Reshaping a minibinder for a MarR-family protein

Target, a MarR-family helix-turn-helix protein: MKFSPDCARNIMLAVEALEPDKTLTIPKLAEMYPDYSEDVINYNCLKLFEARFVVGVTVDVPLKTLPQVSRLYSLTFEGHQALEDMRPTSVWKQAKKAAEDLGSLSLHALAEIAANIVSASISSRFNQ

Starting binder, 64 residues: KVTFYGLDGSPAELAMIERQINLDYETNLRLKAEGSPEAEYYEIAFGEENRAEALRQIRAMMAQ

Modelled complex:
Amino acid sequence: MKFSPDCARNIMLAVEALEPDKTLTIPKLAEMYPDYSEDVINYNCLKLFEARFVVGVTVDVPLKTLPQVSRLYSLTFEGHQALEDMRPTSVWKQAKKAAEDLGSLSLHALAEIAANIVSASISSRFNQ
Amino acid sequence: KVTFYGLDGSPAELAMIERQINLDYETNLRLKAEGSPEAEYYEIAFGEENRAEALRQIRAMMAQ
């Protein structure tokens, strides 16, 4: 099953856009992002849980190795921070490239690289 | 087995999740009665056994 950084970032954006007291399901995410199958979305949600960026719940399914995501509730504090750094498209493209070149394409690596790019940009502006 | 991720454990968060679990169960019952193509997803995700386990975990956290 394939980790997709773009899918994970899209899931985070969708969770962030939720109205108060609303939640997301896998079928709804698949409607929002029809280029991803429900299985791909489910897998990337599990990666977001592993990274501690999203609040949610899974249930085990008999005869399957991967749990079924039941609900996504919100971003964690860490998820909000990571998304702010990953939100600008140019930062995101650079972070993916850097992570790929380093051979470390994990959500935490992507978030750290994005944060460094943002920090360097801010420092450059204020040192001028 | 039901597993929660990323909880901060605040009373407001736990109350919201408890409310949503009850709404999801009601949604599952309605979709089954309507014969919706989504009924299988909701039965896996929100059926009686999984609902009961989810509530037990959330209510145990609320009591802490």

The site centres on the target's strands at V54 to V59 and Q68 to Y73, with nearby loops. The binder's first strand pairs with target G56, T58 and D60, while its first two helices lie against D21, T23, S70, R71 and Y73. All structures and binding changes here come from computer prediction, not experiment. Each round makes replacements in the parent, the best binder so far.

Round 1. What follows from Y to E at position 41 and F to Y at position 46, both in helix 2? Prediction: the modelled interface holds steady, and the starting binder remains the parent. Binder E41 only grazes target P27, giving up the tyrosine's packing and hydrogen bonds to the target backbone. Binder Y46 adds a hydrogen bond to target Y73, which may compensate.

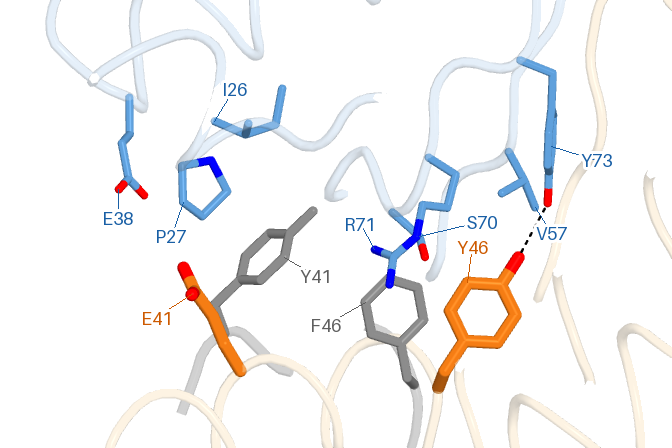
Y to E at 41 and F to Y at 46 near target P27, S70, R71 and Y73, with old side chains gray, new ones orange and target residues blue. These views use one predicted model apiece and draw its polar contacts as dashes; the discussion ignores those that don't recur across predictions.

Round 2. How about K to Y at position 1 and G to V at position 6, in the loops flanking the first strand? Prediction: the modelled interface deteriorates sharply. Binder Y1 keeps the backbone hydrogen bond to target D60 but loses the lysine's packing and positive charge. Binder V6 presses on target R52 and T76, where a branched side chain may be awkward.

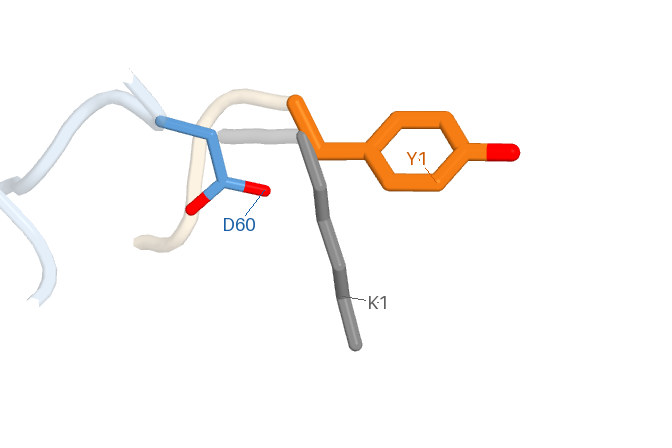
K to Y at 1, beside target D60.

Round 3. What comes of Y to W at position 42, in helix 2, and N to K at position 50, in helix 3? Prediction: little changes in the modelled interface, and the parent stays. Either aromatic ring at 42 only brushes the target, and binder K50 rests on target V59 as the asparagine does.

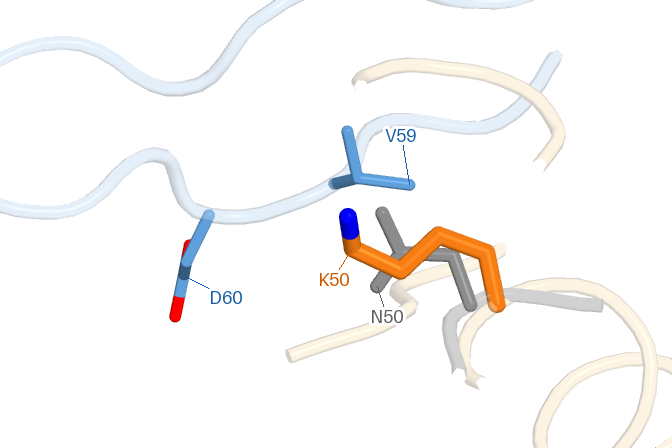
N to K at 50, near target V59 and D60.

Round 4. What do V to I at position 2, in the strand, and I to M at position 17, in helix 1, do? Prediction: the modelled interface deteriorates. Position 2 still skims the target strand, and binder M17 still meets target Y73. Binder M16 loses that ring, however, and helix 2 sheds some packing, suggesting a small shift in seating.

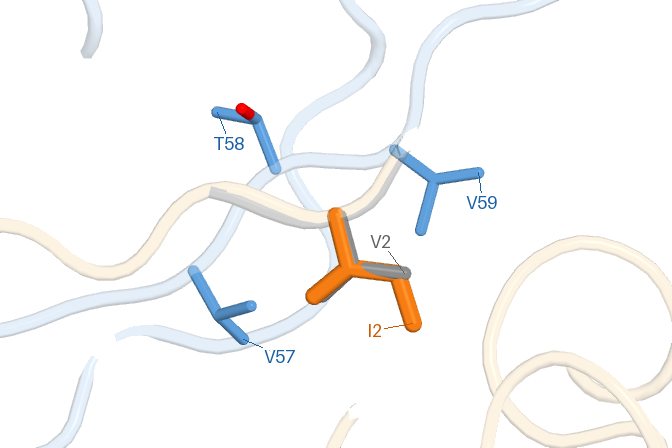
V to I at 2, alongside target V57, T58 and V59.

Round 5. What happens with F to V at position 4, I to F at position 44 and N to Y at position 50? Prediction: a large deterioration of the modelled interface. In the strand, binder F4 spans target V57 and Y73, but valine reaches only V57. Both new rings lie on target V59, with position 44 leaving Q68. The lost aromatic contact is one plausible cause among several.

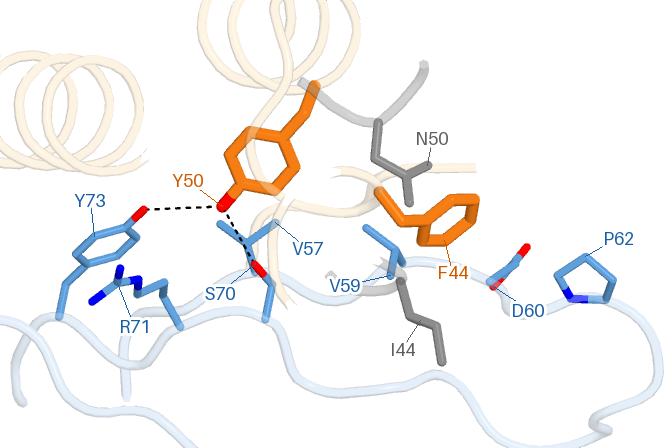
I to F at 44 and N to Y at 50, with target V57, V59, S70 and Y73.

Round 6. And V to P at position 2, F to L at position 4 and I to G at position 44? Prediction: the modelled interface deteriorates. Binder L4 holds target V57 but misses Y73, and G44 has no side chain to lay on target Q68. Proline still only skims the target, though it can strain a strand, as glycine can loosen a helix.

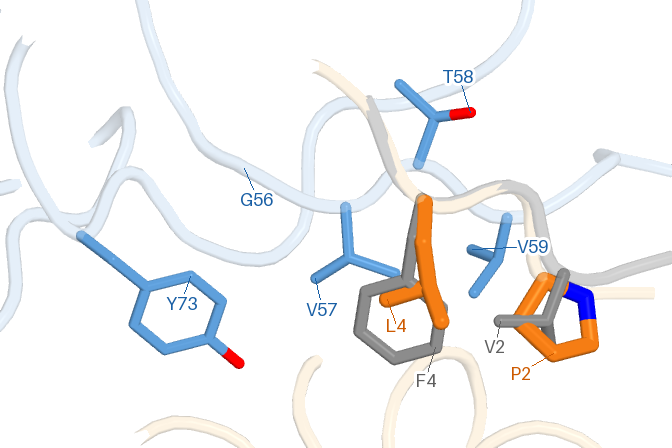
F to L at 4 and V to P at 2, near target V57, T58 and Y73.

Round 7. What results from G to A at position 6 and D to E at position 24, in helix 1? Prediction: the modelled interface is essentially unchanged, so neither replacement is kept. Alanine's methyl group fits against target R52 and V55. Binder E24 preserves the salt bridge to target R71 and adds a hydrogen bond to T23, while helix 2 loses contacts with target Q68 and S70.

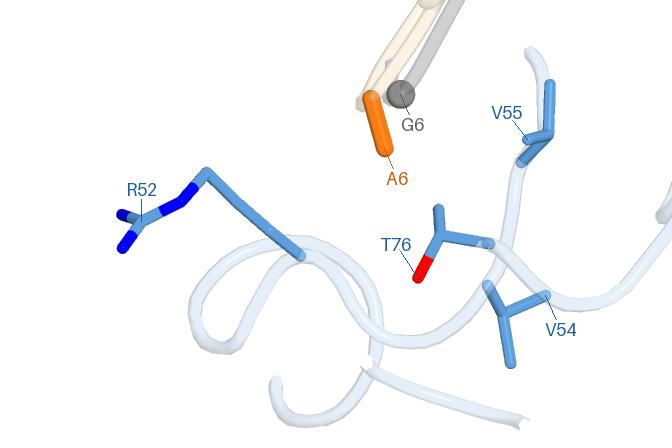
G to A at 6, among target R52, V54, V55 and T76.

Round 8. How does the binder fare with N to D at position 22, in helix 1, and A to S at position 45, in helix 2? Prediction: the modelled interface improves, and this becomes the parent. Binder D22 has no lasting target contact, and S45 repeats alanine's packing and backbone hydrogen bond with target S70. The contacts do not explain the gain.

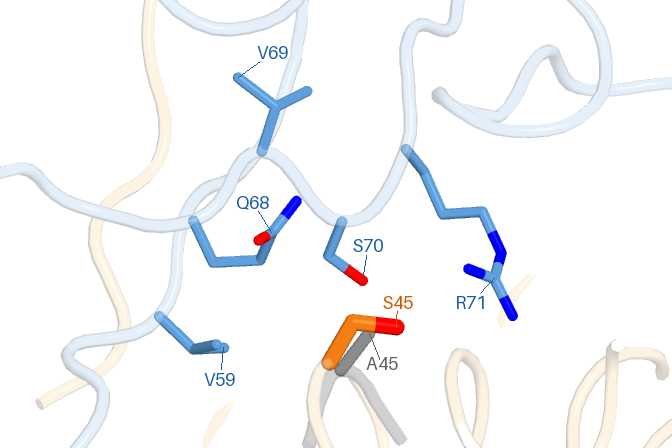
A to S at 45, near target Q68, V69 and S70.

Round 9. What about F to D at position 4 and Y to H at position 42? Prediction: the modelled interface deteriorates severely, and the binder cannot be placed reliably. In the parent, binder Y42 leans on target R71 and F4 covers target V57 and Y73. A charged aspartate probably suits that hydrophobic patch poorly.

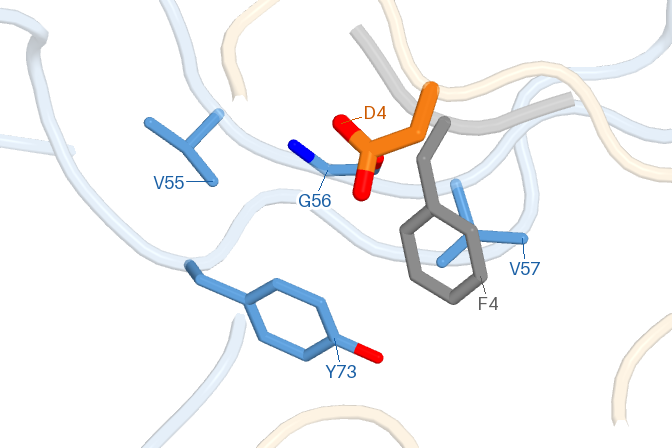
F to D at 4, with target V57 and Y73.

Round 10. What is the effect of T to I at position 3 and F to M at position 4? Prediction: the modelled interface deteriorates markedly. Binder I3 keeps the backbone pairing with target T58. Binder M4 touches target V57 but not Y73, and binder S45 and F46 lose their packing on target S70. Hydrophobicity alone seems insufficient at position 4.

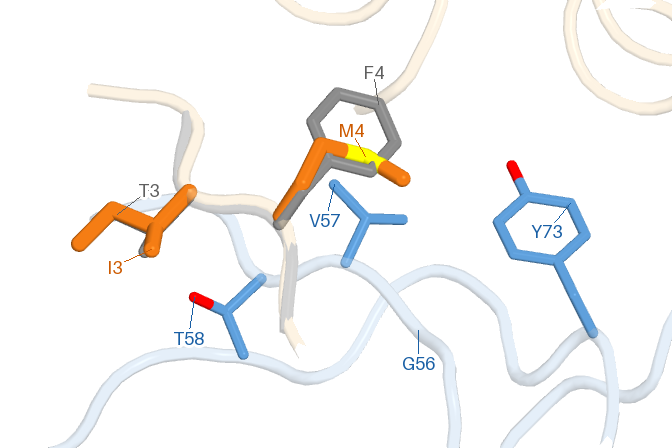
F to M at 4 and T to I at 3, near target V57, T58 and Y73.

Round 11. What follows from F to V at position 4 and Y to M at position 41? Prediction: the modelled interface deteriorates greatly. Binder V4 again falls short of target Y73, and M41 abandons the tyrosine's contacts with target T25, I26, P27 and V69. Since round 1 tolerates losing that tyrosine, position 4 is the likelier cause.

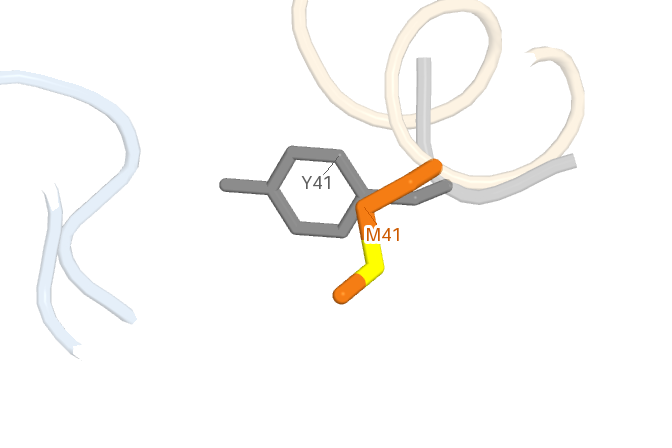
Y to M at 41, with the old binder laid onto the new pose and no target residue near enough to draw.

Round 12. How about L to F at position 7, in the loop after the strand, and E to I at position 38, in helix 2? Prediction: a steep deterioration of the modelled interface. Binder F7 only brushes target V55, while I38 gains packing on target P27. Helix 2 adds further contacts, but binder F4 comes away from target Y73, which may matter more.

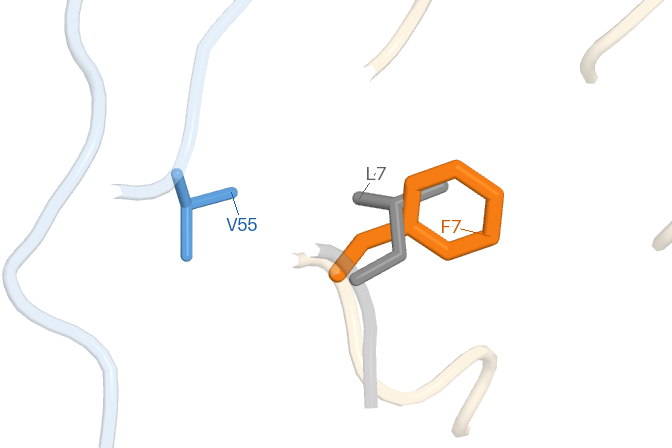
L to F at 7, beside target V55.

Round 13. What comes of G to N at position 6 and F to Y at position 46? Prediction: the modelled interface deteriorates drastically, with no dependable placement to inspect. The parent's G6 lies close to target V54, V55 and T76, and its F46 rests on V57, S70 and R71. Round 1 tolerates Y46, so crowding at position 6 seems more likely, as with valine there.

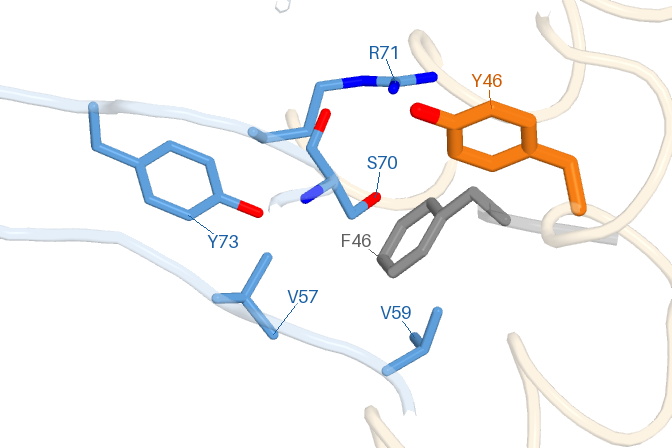
F to Y at 46, with the variant laid onto the parent's pose near target V57, S70 and R71.

Round 14. What happens with L to R at position 23, in helix 1, Y to E at position 41 and S to L at position 45? Prediction: the modelled interface improves, and all three pass into the new parent. Where leucine only grazes target D21, binder R23 forms a salt bridge and a hydrogen bond to its backbone. Binder M16 also reaches D21, and Q20 hydrogen-bonds to target T23. Binder E41 gives up the tyrosine's contacts, and L45 packs on target S70 without the backbone hydrogen bond. Charge pairing is a plausible, though unisolated, source of the gain.

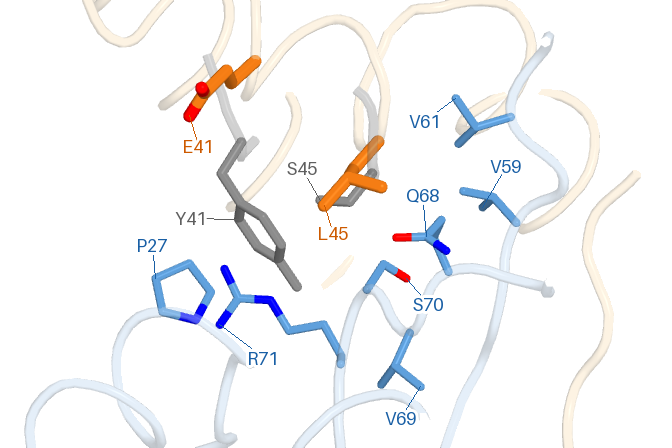
S to L at 45 and Y to E at 41, near target P27, V69 and S70.

Round 15. What do L to A at position 45 and N to H at position 50 do? Prediction: the modelled interface deteriorates heavily. Binder A45 recovers the backbone hydrogen bond to target S70, and H50 still meets target V59. Yet binder F4, M16 and Q20 lose contacts with target Y73, D21 and T23 respectively, suggesting that the whole binder shifts.

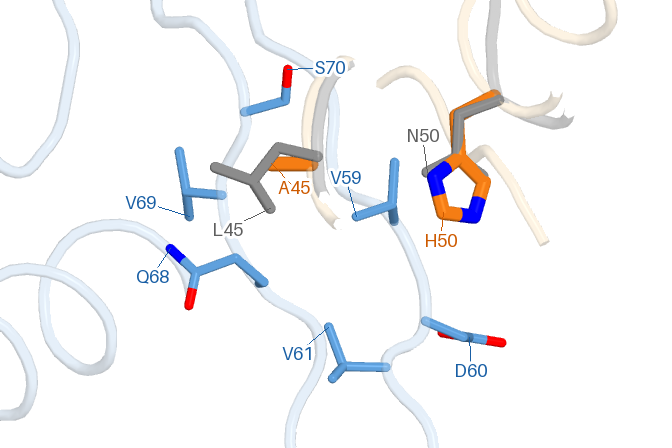
L to A at 45 and N to H at 50, near target V59 and S70.

Round 16. What results from N to L at position 28, in helix 1, and F to Y at position 46? Prediction: the modelled interface improves, and both are kept. Binder Y46 gives up packing on target R71 but stays on S70 and hydrogen-bonds to its backbone. Position 28 has no steady target contact either way, though leucine may stabilize the helix. Y46 brings no net gain in rounds 1 and 13, so any benefit probably depends on its surroundings.

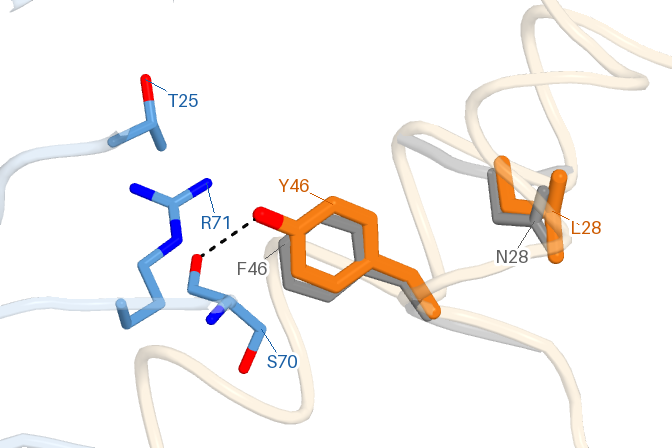
F to Y at 46 and N to L at 28, with target T25, S70 and R71.

The best design, from round 16, has a confidently modelled interface predicted to be far better than the start's. It carries D22, R23, L28, E41, L45 and Y46.

Final binder: KVTFYGLDGSPAELAMIERQIDRDYETLLRLKAEGSPEAEEYEILYGEENRAEALRQIRAMMAQ

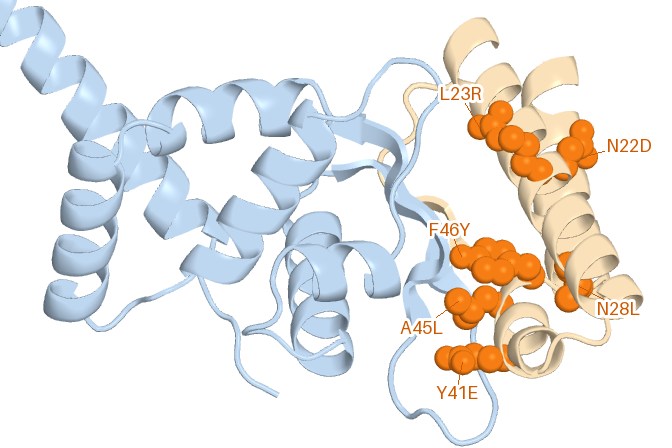
The final complex, with the target pale blue, the binder pale orange and side chains that differ from the start as orange spheres.

For this target, the predictions favor a binder strand paired with target G56, T58 and D60, with binder F4 spanning target V57 and Y73, and binder Y5 on target F49. Every variant that replaces F4 deteriorates, though each has other replacements too. Along helix 1, they favor hydrophobic M16 and I17 on target Y73, polar Q20 at target T23, arginines at 19 and 23 facing target D21, and an acid at 24 facing target R71.

Binder L45 and Y46 cover target S70 in the best design, while the ring at 41 appears dispensable. The predictions suggest avoiding non-aromatic residues at position 4, anything larger than alanine at 6 and, more tentatively, rings at 50. Added contacts seem to count for little when F4 loses its hold on target Y73.